Q: How does an antibody grip a surface where nonpolar side chains and exposed backbone lie among lysines and glutamates? That is the problem at this site on the mite group 2 allergen Gly d 2.02.

The target: GKMKFKDCGKGEVTELDITDCSGDFCVIHRGKPLTLEAKFAANQDTTKATIKVLAKVAGTPIQVPGLETDGCKFVKCPIKKGDPIDFKYTTTVPAILPKVKAEVTAELVGDHGVLACGRFGRQVE

The starting antibody Fv: VH: QVQLVQSGAEVKKPGASVKVSCKASGYTDTVVFFNWVRQAPRQGLEWMGMILIHFGFTRYAQKFKDRVTMTRDTSTSTVYMELSSLRSEDTAVYYCARTVLYSSDDDIEEYWGQGTLVTVSS VL: DIVMTQTPLSLSVTPGQPASISCRSSESLEELDGDNELYWYLHKPGQPPQLLIYLASNRYSGVPDRFSGSGSGTDFTLKISRVEAEDVGVYYCMQGYEAPYTFGGGTKVEIK

Structure prediction before any mutation:
């Protein structure tokens, strides 16, 4: 469903939706698929889009292991400035993650910097 | 009840290494990280580093970065702190502390070991 | 590294009188959810440190209600409404916002 998030870019993301979430906050289940959908207008021409997913654990941002980083598998590259982007990212939640509340930063980075960035809370189950 | 039991006191010479163990009883599957904190005679508390059990990630205070190694054995619920190239100023009581973060309630449980005296003398 | 500065370095308190300890951090300790990652400990000789206050203002289980924590951002205070003999020891603040974690220099509380 539609998520509350904190912008960490320049306001590019207009909507964040996580279709596998349930409950009063976003609960994710280890070993299960998860789809994140973000809508934004491209702020640059770019030949690539790199996915970065960081979780803050014990005061340290850690890149979540085992996730796909090539965003061009989920959107058509190259991207032109002004293109409307409906970025749908499907991944399997790594089974090694601890059962904890964590702040997650999801970021898409192009040739000339951040394309989109959002921060949101998650509970891992 | 969770209890932390540390290995016994040790006497070491300068240049040696010491490895202190910290064993937890009473298991949980929530996020667990261990901090190592020491206190030298007539000094304050000094954070040395920590280990996050699930990933084995470690962070060390800069002062100890080149001399400390923290490891885990998840099968025995034991963490270890090894300090090498010991100096007389490393004489201290070394504590492990286990922190358990429960989910969205912002509750915390924290347990401390009894302390391990390490004496470094020539 | 985040530097934690405690004041005063020591307090000599008549039993039953209040005490107040200040802790300042070099950076904000506030998370996105509004929680401040600031912890207060009491360390008595011969014992491990005892957690008193977590997340700036929450009393840890079993801690008497004469202890209270307050503050946000970079400025935090521990108050003891009526100091008792068992409260003697050295008090430390610690930040848990960003590893490496850091303690304040400590405040020794004595009964006069």
């Amino acid at each position: 469903g539609k998520m509350k998030f904190k912008d960490c870019g320049k306001g590019e993301v207009t909507e964040l939706d996580i279709t596998d979430c349930s409950g009063d906050f976003c609960v994710i289940h280890r070993g299960k698929p998860l789809t994140l959908e973000a809508k934004f207008a491209a702020n640059q021409d770019t030949t690539k889009a790199t996915i970065k997913v960081l979780a803050k654990v014990a005061g340290t941002p850690i890149q979540v292991p085992g996730l796909e980083t090539d965003g061009c598998k989920f959107v058509k590259c190259p991207i032109k400035k002004g293109d409307p982007i409906d970025f749908k990212y499907t991944t399997t939640v790594p089974a090694i993650l601890p059962k904890v509340k964590a702040e997650v930063t999801a970021e898409l980075v192009g040739d000339h910097g951040v394309l989109a960035c959002g921060r949101f809370g998650r509970q891992v189950e | 009840q969770v209890q932390l039991v540390q290995s016994g006191a040790e006497v070491k010479k300068p240049g040696a290494s010491v490895k202190v163990s910290c064993k937890a009883s009473g298991y949980t599957d929530t996020v667990v990280f261990f901090n190592w904190v020491r206190q030298a005679p007539r000094q304050g508390l000094e954070w040395m580093g920590m280990i996050l059990i699930h990933f084995g990630f470690t962070r060390y205070a800069q002062k100890f970065k080149d001399r400390v190694t923290m490891t885990r054995d998840t099968s025995t619920s034991t963490v270890y702190m090894e300090l090498s190239s010991l100096r007389s100023e490393d004489t201290a009581v070394y504590y492990c502390a286990r922190t358990v973060l429960y989910s969205s309630d912002d509750d915390i449980e924290e347990y401390w070991g009894q302390g391990t005296l390490v004496t470094v003398s020539s | 590294d985040i530097v934690m500065t405690q004041t005063p370095l020591s307090l000599s308190v008549t039993p039953g009188q209040p005490a107040s300890i200040s802790c300042r951090s070099s950076e904000s300790l506030e998370e996105l959810d509004g929680d401040n990652e600031l912890y207060w400990y009491l360390h008595k000789p011969g014992q491990p440190p005892q957690l008193l206050i977590y997340l700036a203002s929450n009393r840890y289980s079993g801690v008497p209600d004469r202890f209270s924590g307050s503050g946000s951002g970079t400025d935090f205070t521990l108050k003891i409404s009526r100091v008792e003999a068992e409260d003697v020891g050295v008090y430390y603040c610690m930040q848990g916002y960003e590893a490496p974690y850091t303690f304040g220099g400590g405040t020794k509380v004595e009964i006069k």

A: It has to cover nonpolar surface without stranding charges. All structures and binding outcomes here are computed predictions, not measurements. Numbering runs sequentially along each chain, and antibody residues are marked heavy or light.

Q: What do heavy T30S, H54N and S103T do together?

A: The starting antibody has no reliable placement, so its contacts are unknown. Predicted affinity is essentially unchanged, and the placement stays uncertain.

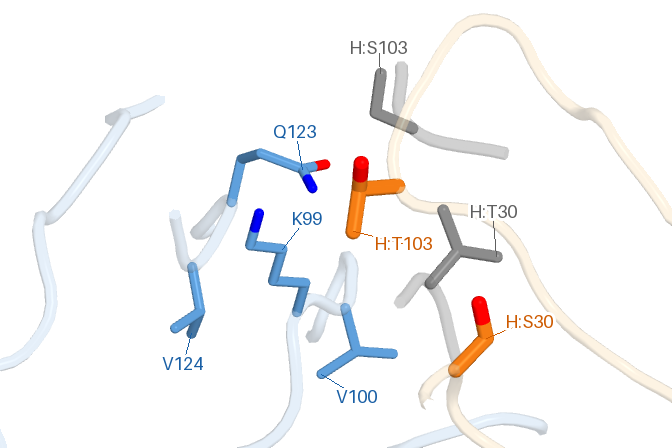
Heavy S103T and T30S near target K99, V100 and Q123, with old side chains gray, new ones orange and target residues blue. In every panel, a dashed line is a polar contact in that particular model; only those that persist from model to model count as bonds in the text.

Q: And heavy H54N with heavy S104D?

A: Neither original residue has a known partner. The predicted effect is neutral, again without a dependable structure.

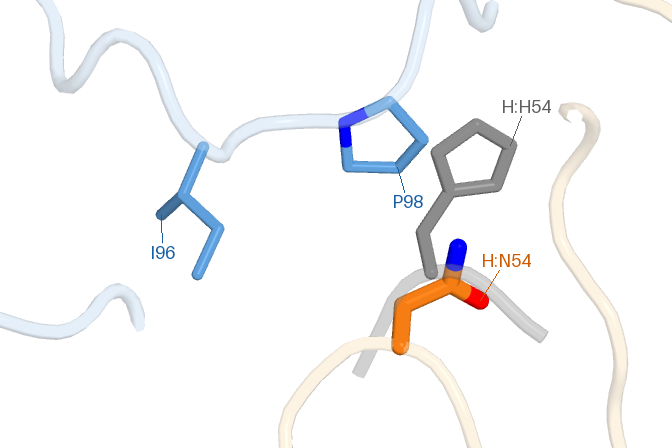
Heavy H54N near target I96 and P98.

Q: What about heavy S104D with light E31L?

A: The old contacts are unresolved here too. This variant is inferior by the score, and no trustworthy contacts explain why.

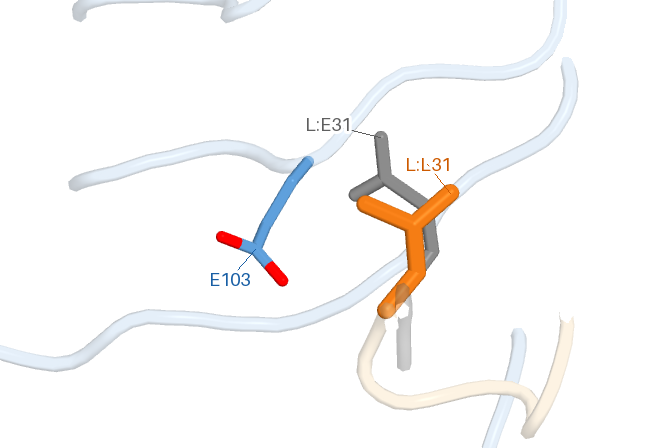
Light E31L near target E103.

Q: Heavy L52R and F55L?

A: Both sit in CDR-H2, partners unknown. The pair is predicted to weaken binding, for no visible structural reason.

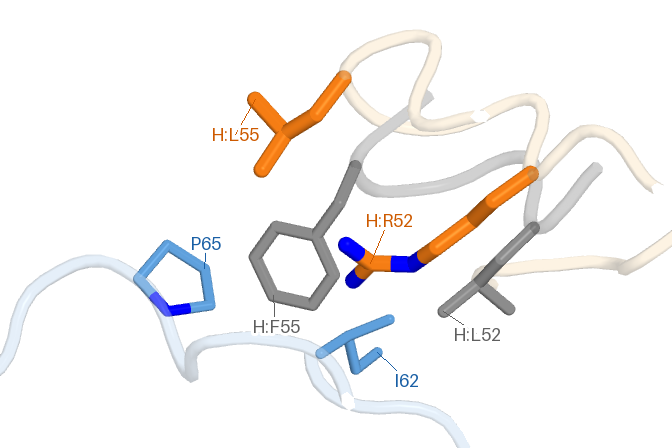
Heavy F55L and L52R near target I62 and P65.

Q: How do heavy V31A and L52I fare?

A: These CDR-H1 and CDR-H2 residues also lack assigned contacts. Predicted affinity increases slightly, and this variant becomes the parent sequence, the basis for comparison. Heavy A31 rests against target P98 and V100 and forms a backbone hydrogen bond with target K99, while heavy I52 grazes target I62. The smaller alanine may let the backbones meet, though neither substitution is isolated.

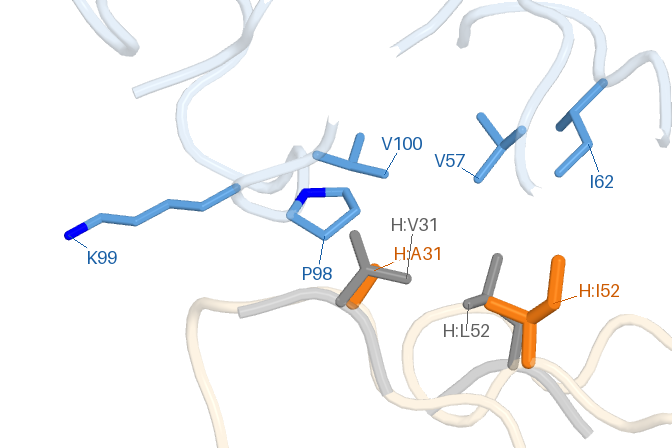
Heavy V31A and L52I near target I62, P98, K99 and V100.

Q: What happens with heavy H54N and E109R?

A: Heavy H54 lies against target P98, while heavy E109 has no consistent partner. The predicted effect is negative, and the placement becomes uncertain. Losing a ring against proline may matter, but so may the charge reversal.

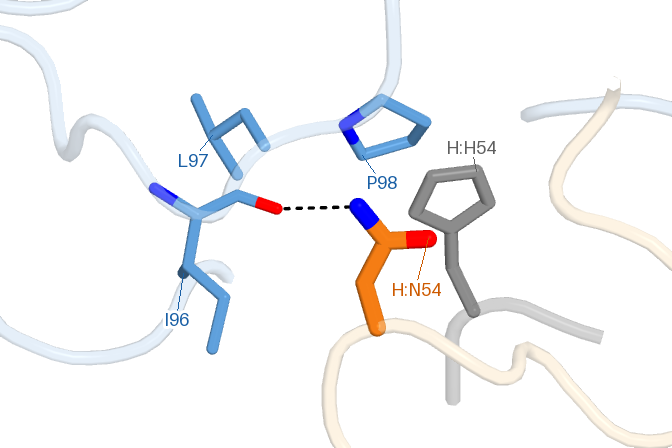
Heavy H54N near target I96, L97 and P98.

Q: Heavy S104A with light L32D?

A: Heavy S104 brushes target E125, and light L32, in CDR-L1, nestles against target K6, E103, R119 and F120. The variant is predicted to diminish binding and has no clear placement. Aspartate plausibly removes nonpolar contact and repels target E103.

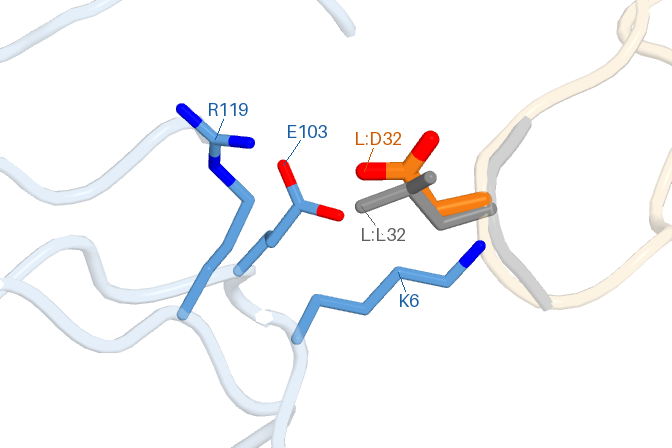
Light L32D near target K6, E103 and R119.

Q: What about heavy F55Y with light D33W and Y101M?

A: Heavy F55 contacts target P98. Light D33 touches target F25 and forms a salt bridge with target K101. Light Y101, in CDR-L3, lies against target A58 and hydrogen-bonds to its backbone.

Predicted affinity increases greatly, and all three substitutions enter the parent sequence. Light W33 spreads across target F25, K101, A102, E103 and G121. Heavy Y55 reaches target I62 and P65 as well as P98, and light M101 meets target G59. Broader aromatic coverage probably outweighs the lost salt bridge, but the credit belongs to the set.

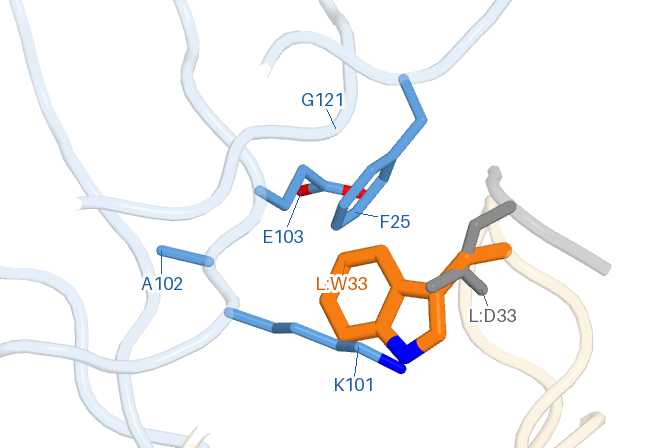
Light D33W near target F25, K101, A102, E103 and G121.

Q: And heavy T30G with F57V?

A: Heavy T30 has no stable contact, and heavy F57 leans on target T60. This variant is superior by the score and is carried forward. Heavy G30 skims target P98, and heavy V57 contacts target I62. Heavy M50 gains target A58 and T60, and heavy H54 hydrogen-bonds to the backbone of target I96, although light L32 loses target K6 and R119. Less bulk may let CDR-H2 settle closer.

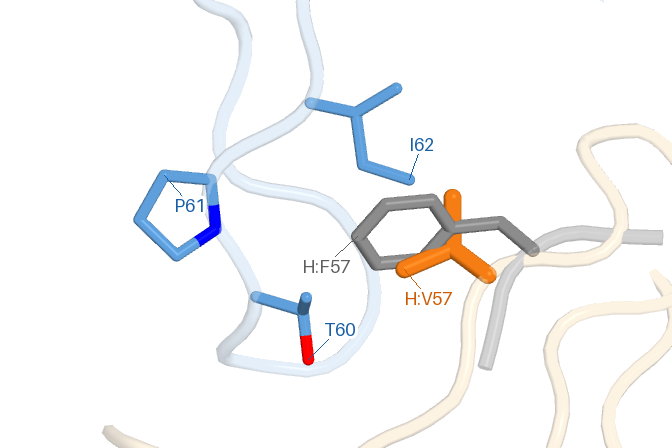
Heavy F57V near target T60, P61 and I62.

Q: What does heavy S103T do alone?

A: This CDR-H3 serine touches target K99, V100 and Q123, with a backbone hydrogen bond to K99. Predicted affinity hardly moves, so serine stays. Threonine keeps those neighbours without the bond, and heavy M50 loses target A58 and T60 while heavy F33 gains target V57. The similar side chains appear interchangeable here.

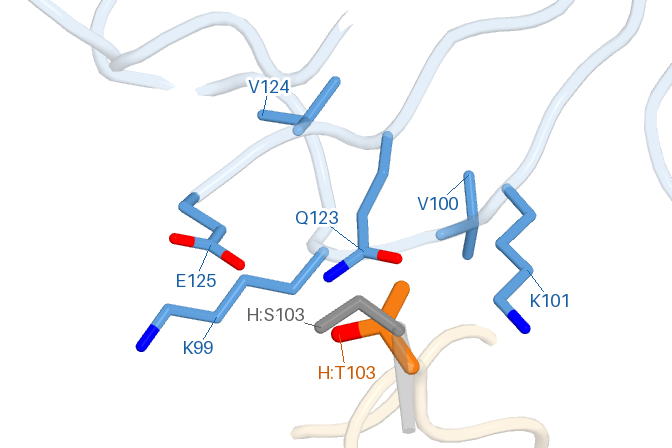
Heavy S103T near target K99, V100 and Q123.

Q: And heavy S104D alone?

A: The serine now has no persistent partner. The predicted effect is neutral, leaving the parent sequence unchanged. Aspartate hydrogen-bonds to target Q123 but approaches the like charge of target E125, and the salt bridge from light D35 to target K101 is among the contacts lost. Gains and costs may cancel.

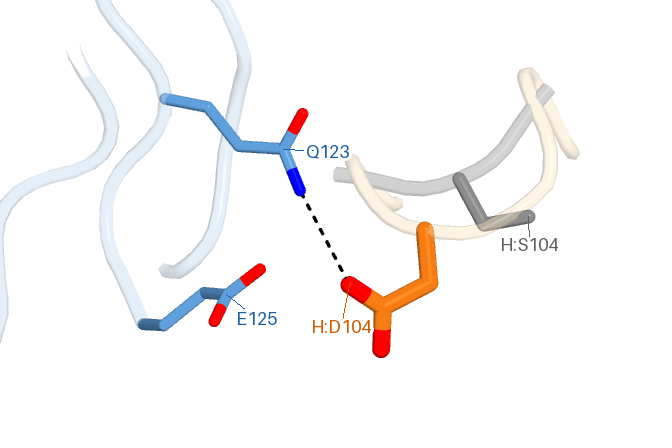
Heavy S104D near target Q123 and E125.

Q: Heavy Y102P?

A: The tyrosine only grazes target K99 and V100. The substitution is predicted to strengthen binding and is kept. Proline touches the same residues just as lightly, but heavy D105 gains a salt bridge to target K99 as heavy S103 loses its backbone bond there. Light M101 also picks up target A58. Proline restricts the backbone, so it may help by shaping CDR-H3.

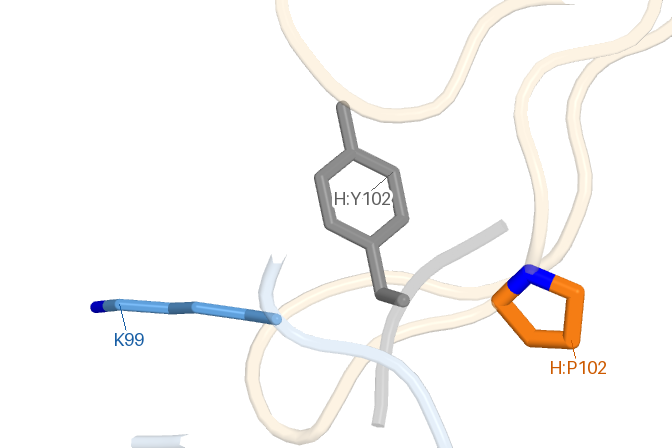
Heavy Y102P near target K99.

Q: How about heavy F33S and L101F?

A: Heavy F33 covers target A58, and heavy L101 meets target V100. Predicted affinity decreases. Heavy F101 reaches both target residues, but heavy S33 makes no lasting contact. Heavy H54 also leaves target P98, and the heavy D105 salt bridge disappears. The new ring apparently cannot replace the old one.

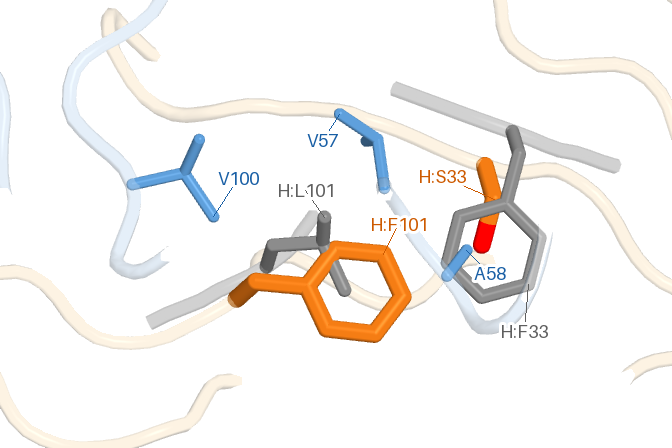
Heavy L101F and F33S near target V57, A58 and V100.

Q: Light E98T?

A: This CDR-L3 glutamate just brushes target G59. The variant is about level by the score and is not kept. Threonine makes the same faint contact, suggesting a peripheral position, although contacts shift elsewhere and the heavy D105 salt bridge is lost.

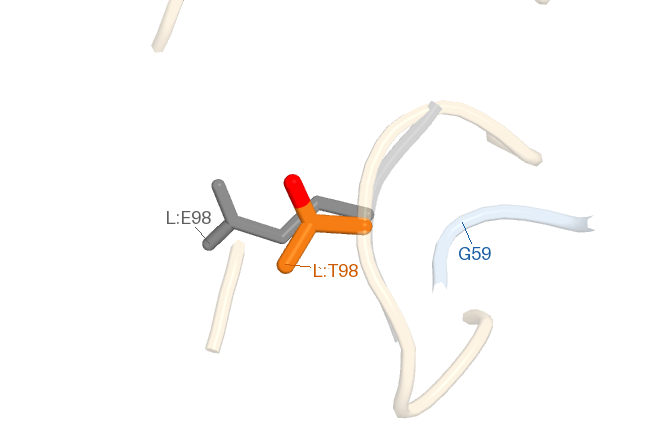
Light E98T near target G59.

Q: What about heavy F33T with light M101Y?

A: Both existing residues press on target A58. The predicted effect is strongly negative, and the antibody sits differently. Heavy T33 contacts target T60 and hydrogen-bonds to the backbone of target P61, while light Y101 skims target K56, G59 and P61. Disrupted packing around target A58 is a likely cause, with neither substitution separately to blame.

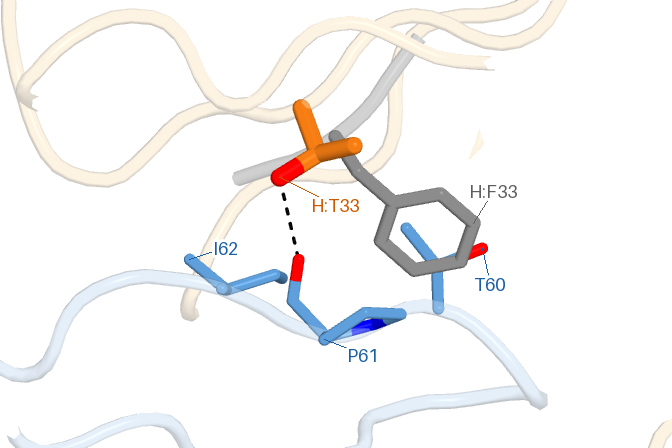
Heavy F33T near target T60, P61 and I62.

Q: And heavy L101M and S103D with light G96I?

A: Heavy L101 contacts target V100, heavy S103 contacts target K99, and light G96 grazes target A58 and G59. Predicted affinity holds steady, so the parent sequence stands. Heavy M101 adds target A58, heavy D103 brushes target K99, K101 and Q123, and light I96 remains marginal. Heavy D29 gains a salt bridge to target R30 and a backbone bond to target K99, perhaps offsetting the loss of the heavy D105 bridge and of heavy A31's contact with target P98.

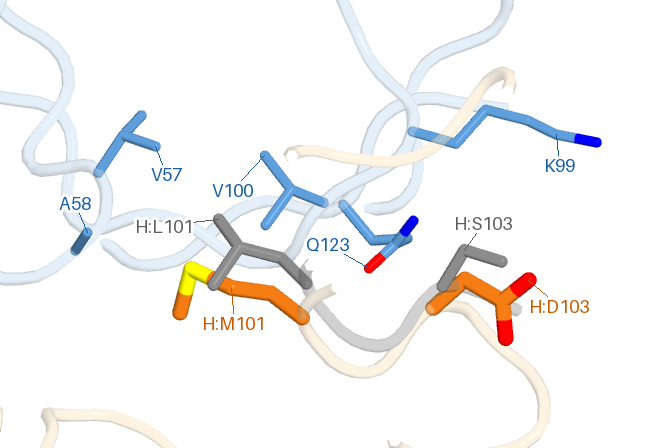
Heavy L101M and S103D near target A58, K99, V100 and Q123.

Q: Which sequence ranks highest overall?

A: The one carrying heavy T30G, V31A, L52I, F55Y, F57V and Y102P with light D33W and Y101M. It is far superior to the start by the score, and its interface is confidently modelled.

Its sequence: VH: QVQLVQSGAEVKKPGASVKVSCKASGYTDGAVFFNWVRQAPRQGLEWMGMIIIHYGVTRYAQKFKDRVTMTRDTSTSTVYMELSSLRSEDTAVYYCARTVLPSSDDDIEEYWGQGTLVTVSS VL: DIVMTQTPLSLSVTPGQPASISCRSSESLEELWGDNELYWYLHKPGQPPQLLIYLASNRYSGVPDRFSGSGSGTDFTLKISRVEAEDVGVYYCMQGYEAPMTFGGGTKVEIK

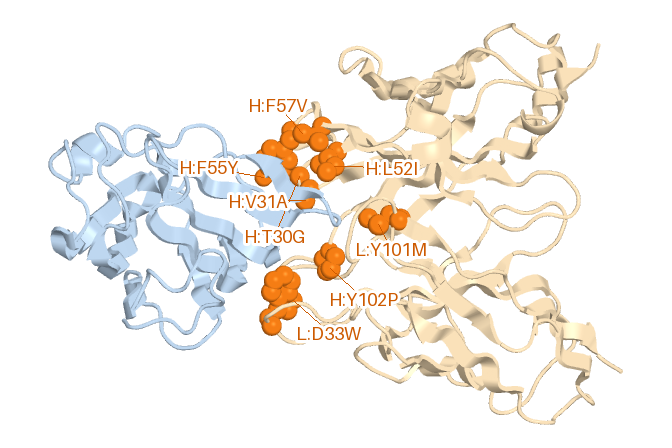
The whole final complex, with the target pale blue, the antibody pale orange and side chains that differ from the start as orange spheres.

Q: What does this target want from a binder?

A: The predictions favor nonpolar coverage bordered by complementary charge. That means a broad aromatic at light 33, over target F25 and K101, beside a leucine at light 32. Heavy F33, M50 and I52 and light M101 surround target A58, while the rings of heavy H54 and Y55 cover target P98. Compact residues suit heavy 30, 31 and 57, as does proline at heavy 102, the only retained substitution assessed alone.

Light E31, light D35 and heavy D105 pair with target K56, K101 and K99 respectively, though the latter bridges can be lost in variants with little predicted change. The predictions disfavor variants that put a small polar residue at heavy 33, place a charge at light 32 or heavy 52, or remove the acid at light 31, although each of these warnings comes from combined substitutions.